The target was the Arm DNA-binding domain-containing protein from Aeromonas.

Target sequence: MPSTDITARQAKWSGKPNGDKLADEKGLFLLVNKSGKYWKLKYRHGGKEKKLALGVYPEVSLREARAKRDEARRVIAEGIDPGTIN

Starting minibinder: SKKELEEKKKALILGMVATAIGENDEEDLAEGLKDVGISESKAKKLAKKITKKKNIGEKKKYAIEIFKLLDKGEFEKAKELLKKILKKYAKQ

Folding the sequences together gives this model.
Amino acid sequence: MPSTDITARQAKWSGKPNGDKLADEKGLFLLVNKSGKYWKLKYRHGGKEKKLALGVYPEVSLREARAKRDEARRVIAEGIDPGTIN
Amino acid sequence: SKKELEEKKKALILGMVATAIGENDEEDLAEGLKDVGISESKAKKLAKKITKKKNIGEKKKYAIEIFKLLDKGEFEKAKELLKKILKKYAKQ
């Protein structure tokens, strides 16, 4: 079920050691844990499931996270290796 | 443009490492360190050292600060801050 700004704001950590995941669309989810709420993008590359970090809620809103997700998906679709910081 | 795409790729990788530190997640941190070019064995050792200490609130604040720098396009400052954070927690 897609997230809403209200759902993201009201989300509270249930106490699960690995955190709670509130899914949005196209691989975006909000990870809720003891330290905070973190926007993540789940995607596949080279047959392997990977995760990217898009920001920290509420400093990054749901709207901004979705925009970052779309941009990240475009970069990943170009087949660019995550690479090094060279 | 191609230059903008490469900068966004670098920013995504830095953000991933910063978030893994803030989450205090050993496995994600080891993966992020490998993505920035650190060998697998060194990345695993470093991730274990960094995540041993609590200071979770402090680590979260660093993650927020790095993302703020990345959003401003200040990639070099974000990179230097991340290096400082990694060095700080690796010595503990």

All structures and binding changes described here came from computer predictions, not measurements.

## Mutant 1: E23R and K60R

Binder E23 (helix 1) and K60 (helix 4) both became arginine. The starting design had no reliable pose, so neither had known contacts. Predicted target engagement fell relative to the parent sequence, and both mutations were dropped. The mutant could not be placed reliably either, leaving the decline unexplained.

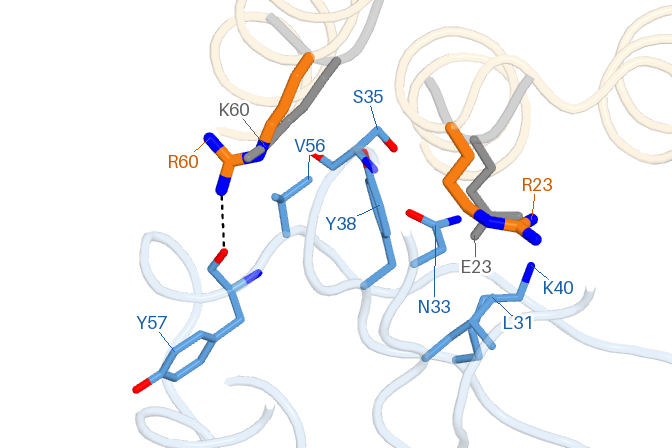
E23R and K60R with target S35, Y38 and K40, showing old side chains in gray, new ones in orange and target residues in blue. The close-ups each come from a single predicted structure, whose polar contacts are dashed; some don't hold up in repeat predictions, and the text doesn't count them.

## Mutant 2: T19W and D35N

Binder T19 (helix 1) became tryptophan and D35 (helix 2) became asparagine, again with no known contacts to start from. Benchmarked against the parent sequence, the pair ranked lower for predicted binding and was discarded. Its placement remained too uncertain to suggest why.

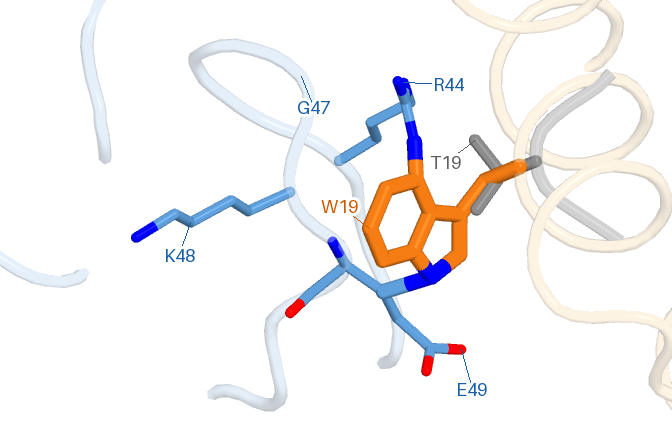
T19W with target R44, K48 and E49, the old binder laid onto the new pose.

## Mutant 3: L12Y

Tyrosine replaced binder L12 in helix 1, whose partners were likewise unknown. The model expected binding to rise sharply, and L12Y was carried forward. A credible pose emerged, with Y12 resting against target L52, A72 and P82 and hydrogen bonding to the A72 backbone. The ring probably anchored the binder by filling a nonpolar patch where a strand, a helix and a loop met.

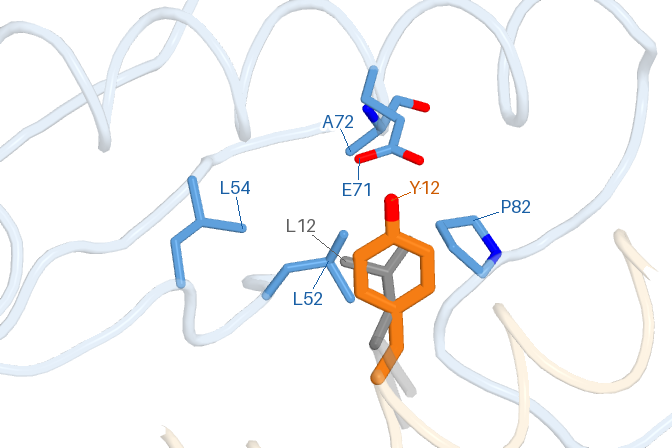
L12Y with target L52, A72 and P82.

## Mutant 4: T19L

Binder T19, which lay against target strand residues Y38 and A53, became leucine. The mutant was predicted to bind less tightly than the parent sequence and was dropped. L19 kept both contacts and reached target K40 and G55, so touching more residues was not enough. A purely nonpolar side chain may have been a poor match for the polar backbone groups there.

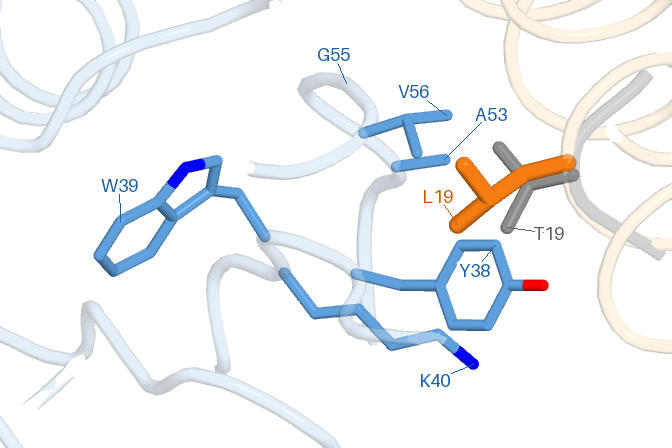
T19L with target Y38, K40, A53 and G55.

## Mutant 5: I56T and F67L

Both mutations lay in binder helix 4, where I56 touched target S35 and F67 covered target A53, L54 and G55. The computed outcome was strongly negative for binding, and the parent sequence stayed. The mutant had no dependable pose. Losing the flat ring or the nonpolar bulk of I56 could have been responsible, but the pair did not separate them.

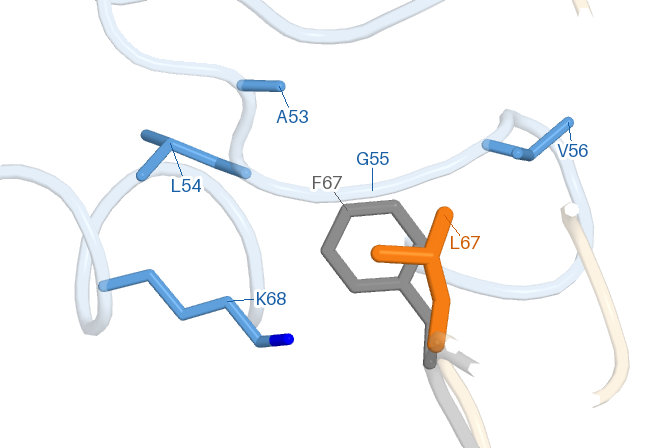
F67L with target A53, L54 and G55, the mutant laid onto the earlier pose.

## Mutant 6: L5W and E23I

In binder helix 1, L5 touched target V75 and I80, while E23 lay against target Y38 and formed a salt bridge with target K40. Together the mutations were predicted to reduce affinity and were not kept. W5 retained its partners and added a hydrogen bond to target E78, and binder K9 reached target P82. I23 touched target L31 and Y38 but could not pair with K40, a loss that may have outweighed those gains.

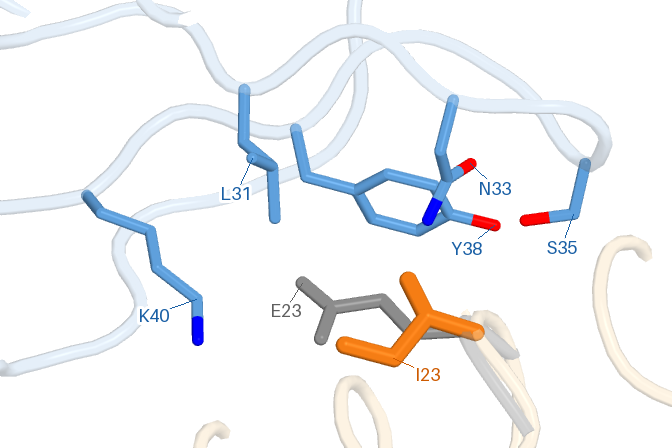
E23I with target L31, Y38 and K40.

## Mutant 7: K60F

Phenylalanine replaced binder K60, which only grazed target S35, G36, Y38 and V56. Modelled target engagement was reduced, so lysine stayed. F60 settled more closely against the same residues, so the contacts did not explain the decline. This edge of the site may have suited a flexible, charged side chain better than a rigid ring.

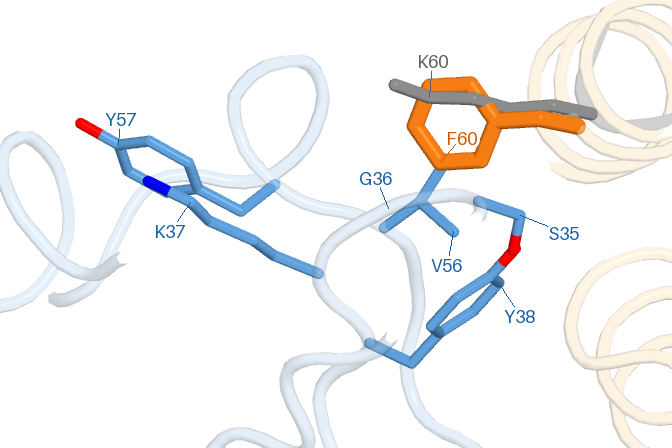
K60F with target S35, G36, Y38 and V56.

## Mutant 8: T19Q and D28E

Binder T19 touched target Y38 and A53, and D28 in helix 2 hardly reached target K40. Against the parent sequence, the double mutant ranked far higher for predicted binding, and both mutations were adopted.

Q19 kept the old contacts, added target G55 and hydrogen bonded to the backbones of target W39 and G55. E28, one carbon longer than aspartate, formed a salt bridge with target K40, and binder E23 gained contacts with target L31, N33 and K40. Both new side chains plausibly supplied the reach to find polar partners, which leucine at 19 could not have satisfied, though neither mutation was tested alone.

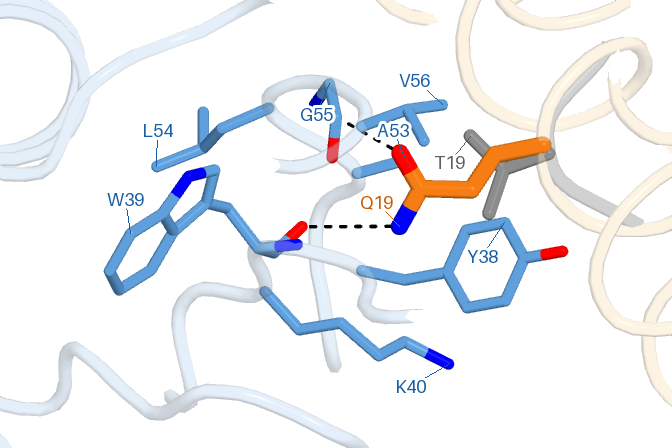
T19Q with target Y38, W39, A53 and G55.

## Mutant 9: F67V

Binder F67, lying over target A53, L54 and G55, was changed on its own to valine. The model expected binding to fall steeply, and phenylalanine was retained. As in the mutant carrying F67L, no trustworthy pose remained. The broad ring probably covered the flat surface around target G55 in a way smaller aliphatic side chains could not.

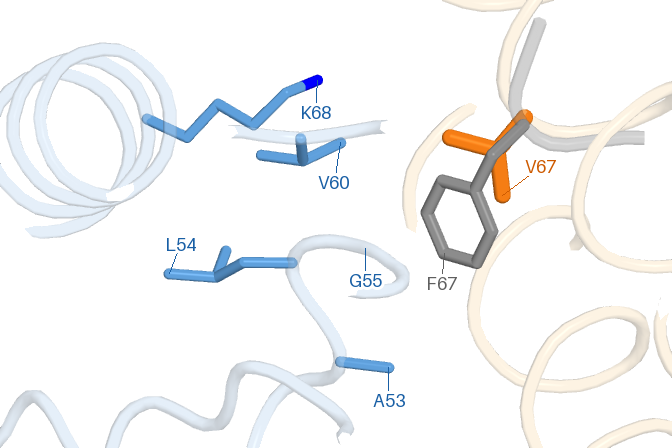
F67V with target A53, L54 and G55.

## Mutant 10: I13T and M16N

In binder helix 1, I13 sat against target loop residues G83, T84 and I85, while M16 brushed target K51, A53 and G83. The mutant was predicted to bind more tightly and became the parent sequence. T13 preserved the loop contacts, and N16 hydrogen bonded to the target A53 backbone. Trading a loosely placed methionine for a backbone-binding amide was a likely reason, although the two mutations were not separated.

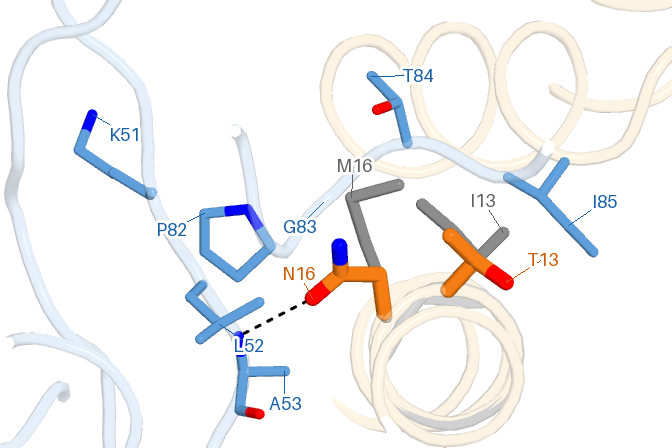
I13T and M16N with target A53, G83, T84 and I85.

## Mutant 11: G15P and K68H

Binder G15 (helix 1) made only glancing contact with target A53, and binder K68 (helix 4) had no consistent partner. The computed effect on binding was strongly negative, and both mutations were discarded.

P15 and H68 added no contacts of their own. Binder L5 lost target V75, binder T13 lost target G83, and the salt bridge from binder K8 moved from target E71 to E78. Proline lacks the backbone NH needed within a helix and may have distorted helix 1, though a role for K68H was not excluded.

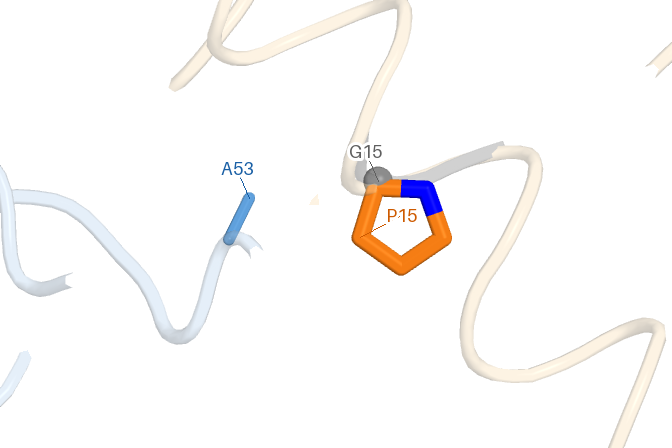
G15P with target A53.

## Mutant 12: V36I

Isoleucine replaced binder V36 in helix 2, at the fringe of target I85. The change was predicted to be affinity-neutral and was not adopted. I36 skimmed the same residue, suggesting that one extra carbon did not close the gap.

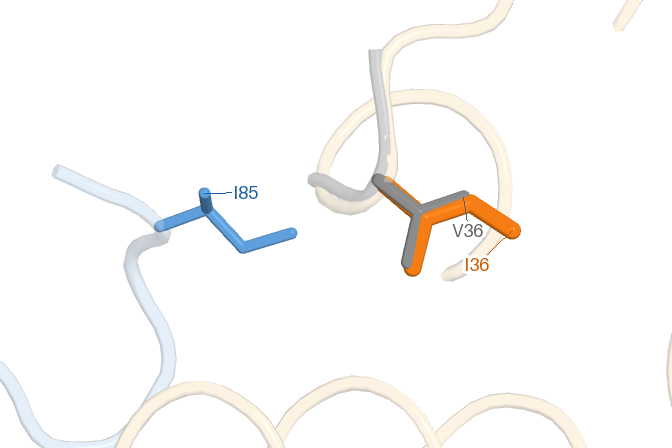
V36I with target I85.

## Mutant 13: E23Y and F67H

Binder E23 touched target L31, Y38 and K40, with a salt bridge to K40 and a backbone hydrogen bond to N33. Binder F67 covered target A53, L54 and G55. Predicted target engagement dropped far below that of the parent sequence, which was retained.

Y23 kept the N33 bond and gained one to the target N18 backbone, but lost the salt bridge. The smaller, more polar H67 no longer touched target L54, and binder Q19 shifted its packing from target G55 to K40. Either mutation, or both, could have caused the decline.

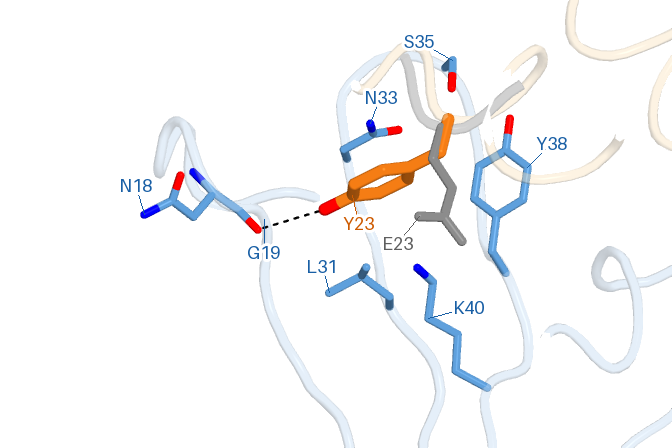
E23Y with target N18, L31, N33, Y38 and K40.

## Mutant 14: L5N

Binder L5, which touched target V75 and I80, became asparagine. The mutant ranked about level with the parent sequence for predicted binding, and leucine stayed. N5 touched only target I80, suggesting that the V75 contact near the start of helix 1 contributed little.

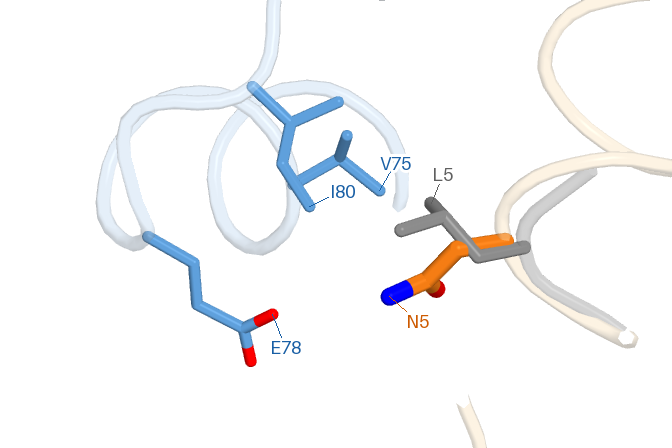
L5N with target V75 and I80.

## Mutant 15: A63G

Glycine replaced binder A63 in helix 4, which lightly touched target V56. The model expected binding to fall, and the mutation was dropped. G63 had no lasting contact. Binder K60 gained a hydrogen bond to the target S35 backbone, but binder I56 lost target K34 and binder T13 lost target G83. Glycine may have loosened the helix as well as removing a small contact.

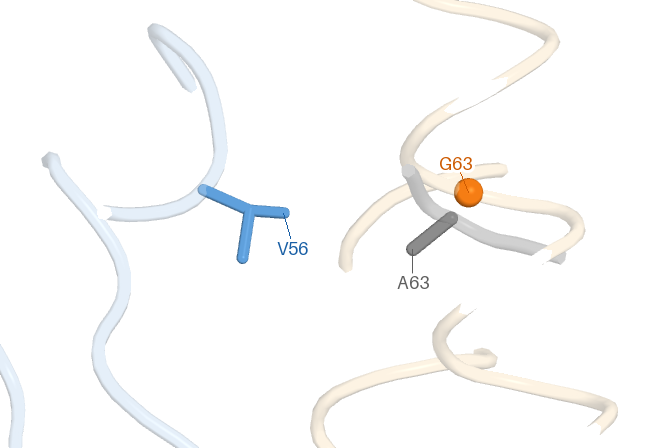
A63G with target V56.

## Mutant 16: K8R

Binder K8 in helix 1, which formed a salt bridge with target E71, became arginine. The mutant was predicted to bind about as tightly as the parent sequence and was not adopted. R8 kept the bridge, and binder K9 gained a hydrogen bond to the target I85 backbone. Either positive side chain apparently served.

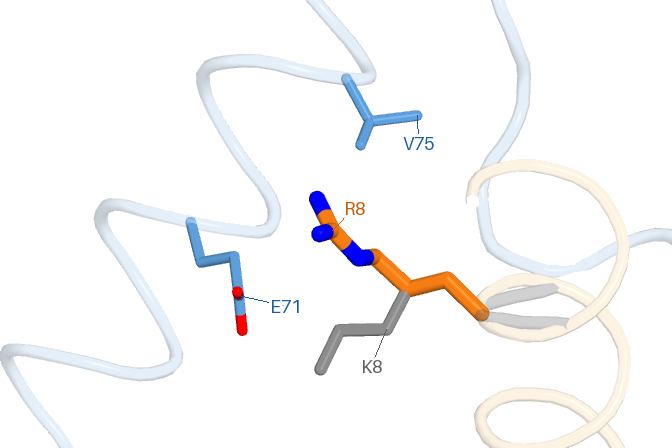
K8R with target E71 and V75.

## Mutant 17: G22W and K60L

Binder G22 in helix 1 made backbone hydrogen bonds with target S35 and Y38, and binder K60 touched target G36. The computed outcome was heavily negative for binding, so neither mutation was kept. The model could no longer place the binder with confidence. Tryptophan probably crowded a spot where glycine allowed a close approach, although K60L may also have contributed.

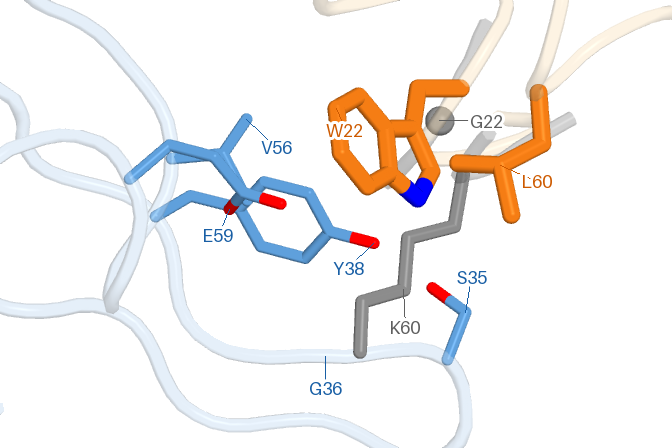
G22W and K60L with target S35, G36 and Y38.

## Mutant 18: Y12E and Q19R

Binder Y12 sat against target L52, A72 and P82, while binder Q19 hydrogen bonded to the target W39 and G55 backbones. The pair was predicted to reduce affinity greatly and was discarded. No reliable pose survived. Glutamate likely suited the nonpolar patch poorly, and arginine may have been too long and too near target K40, but their effects could not be separated.

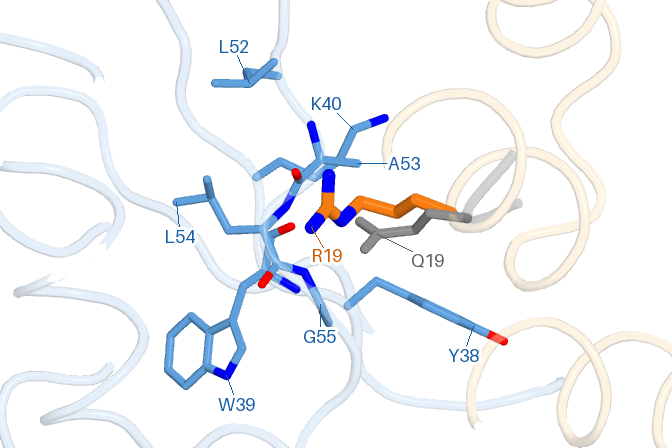
Q19R with target W39, K40 and G55, the mutant laid onto the earlier pose.

## Mutant 19: L5V

Valine replaced binder L5 beside target V75 and I80. Predicted target engagement was comparable to that of the parent sequence, which stayed. V5 touched only target I80. Binder T13 lost target G83 and I85, while binder K9 gained a hydrogen bond to the target T84 backbone. As with L5N, the position appeared tolerant.

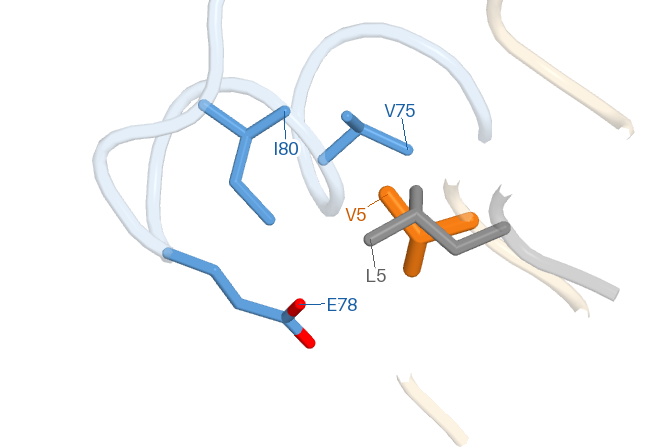
L5V with target V75 and I80.

## Final design and what the target favored

The best design was mutant 10, carrying L12Y, I13T, M16N, T19Q and D28E. It had a confidently modelled interface and far better predicted binding than the start.

Final sequence: SKKELEEKKKAYTLGNVAQAIGENDEEELAEGLKDVGISESKAKKLAKKITKKKNIGEKKKYAIEIFKLLDKGEFEKAKELLKKILKKYAKQ

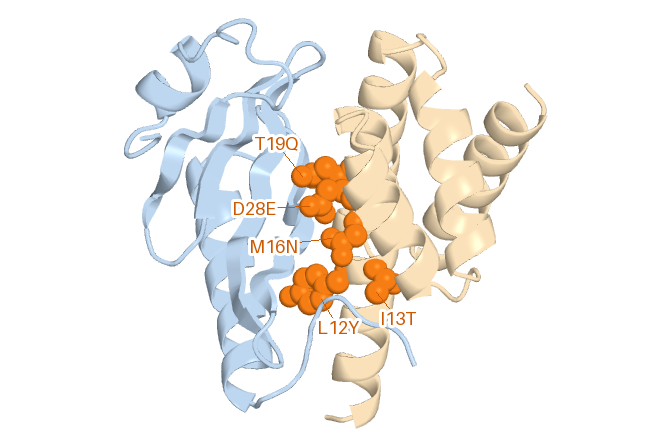
The final complex, with the target in pale blue, the binder in pale orange and side chains that differ from the start as orange spheres.

The predictions favored two aromatic anchors on the binder: Y12 against target L52, A72 and P82, and F67 over target A53 to G55. Single mutations supported both. They also favored amides at binder 16 and 19 to bond with the target's strand backbones, and glutamates at binder 23 and 28 to pair with target K40, although that evidence came largely from double mutants. Glycine suited the close approach at binder 22, and lysine or arginine at binder 8 matched target E71. Binder positions 5 and 36 tolerated modest changes.

The predictions argued against shrinking F67, putting leucine at binder 19 or phenylalanine at 60, and replacing A63 with glycine. With less certainty, they disfavored removing the charge at binder 23, adding charge at 12 or 19, adding bulk at 22 and placing proline within helix 1. Extra nonpolar contact alone did not ensure better predicted binding.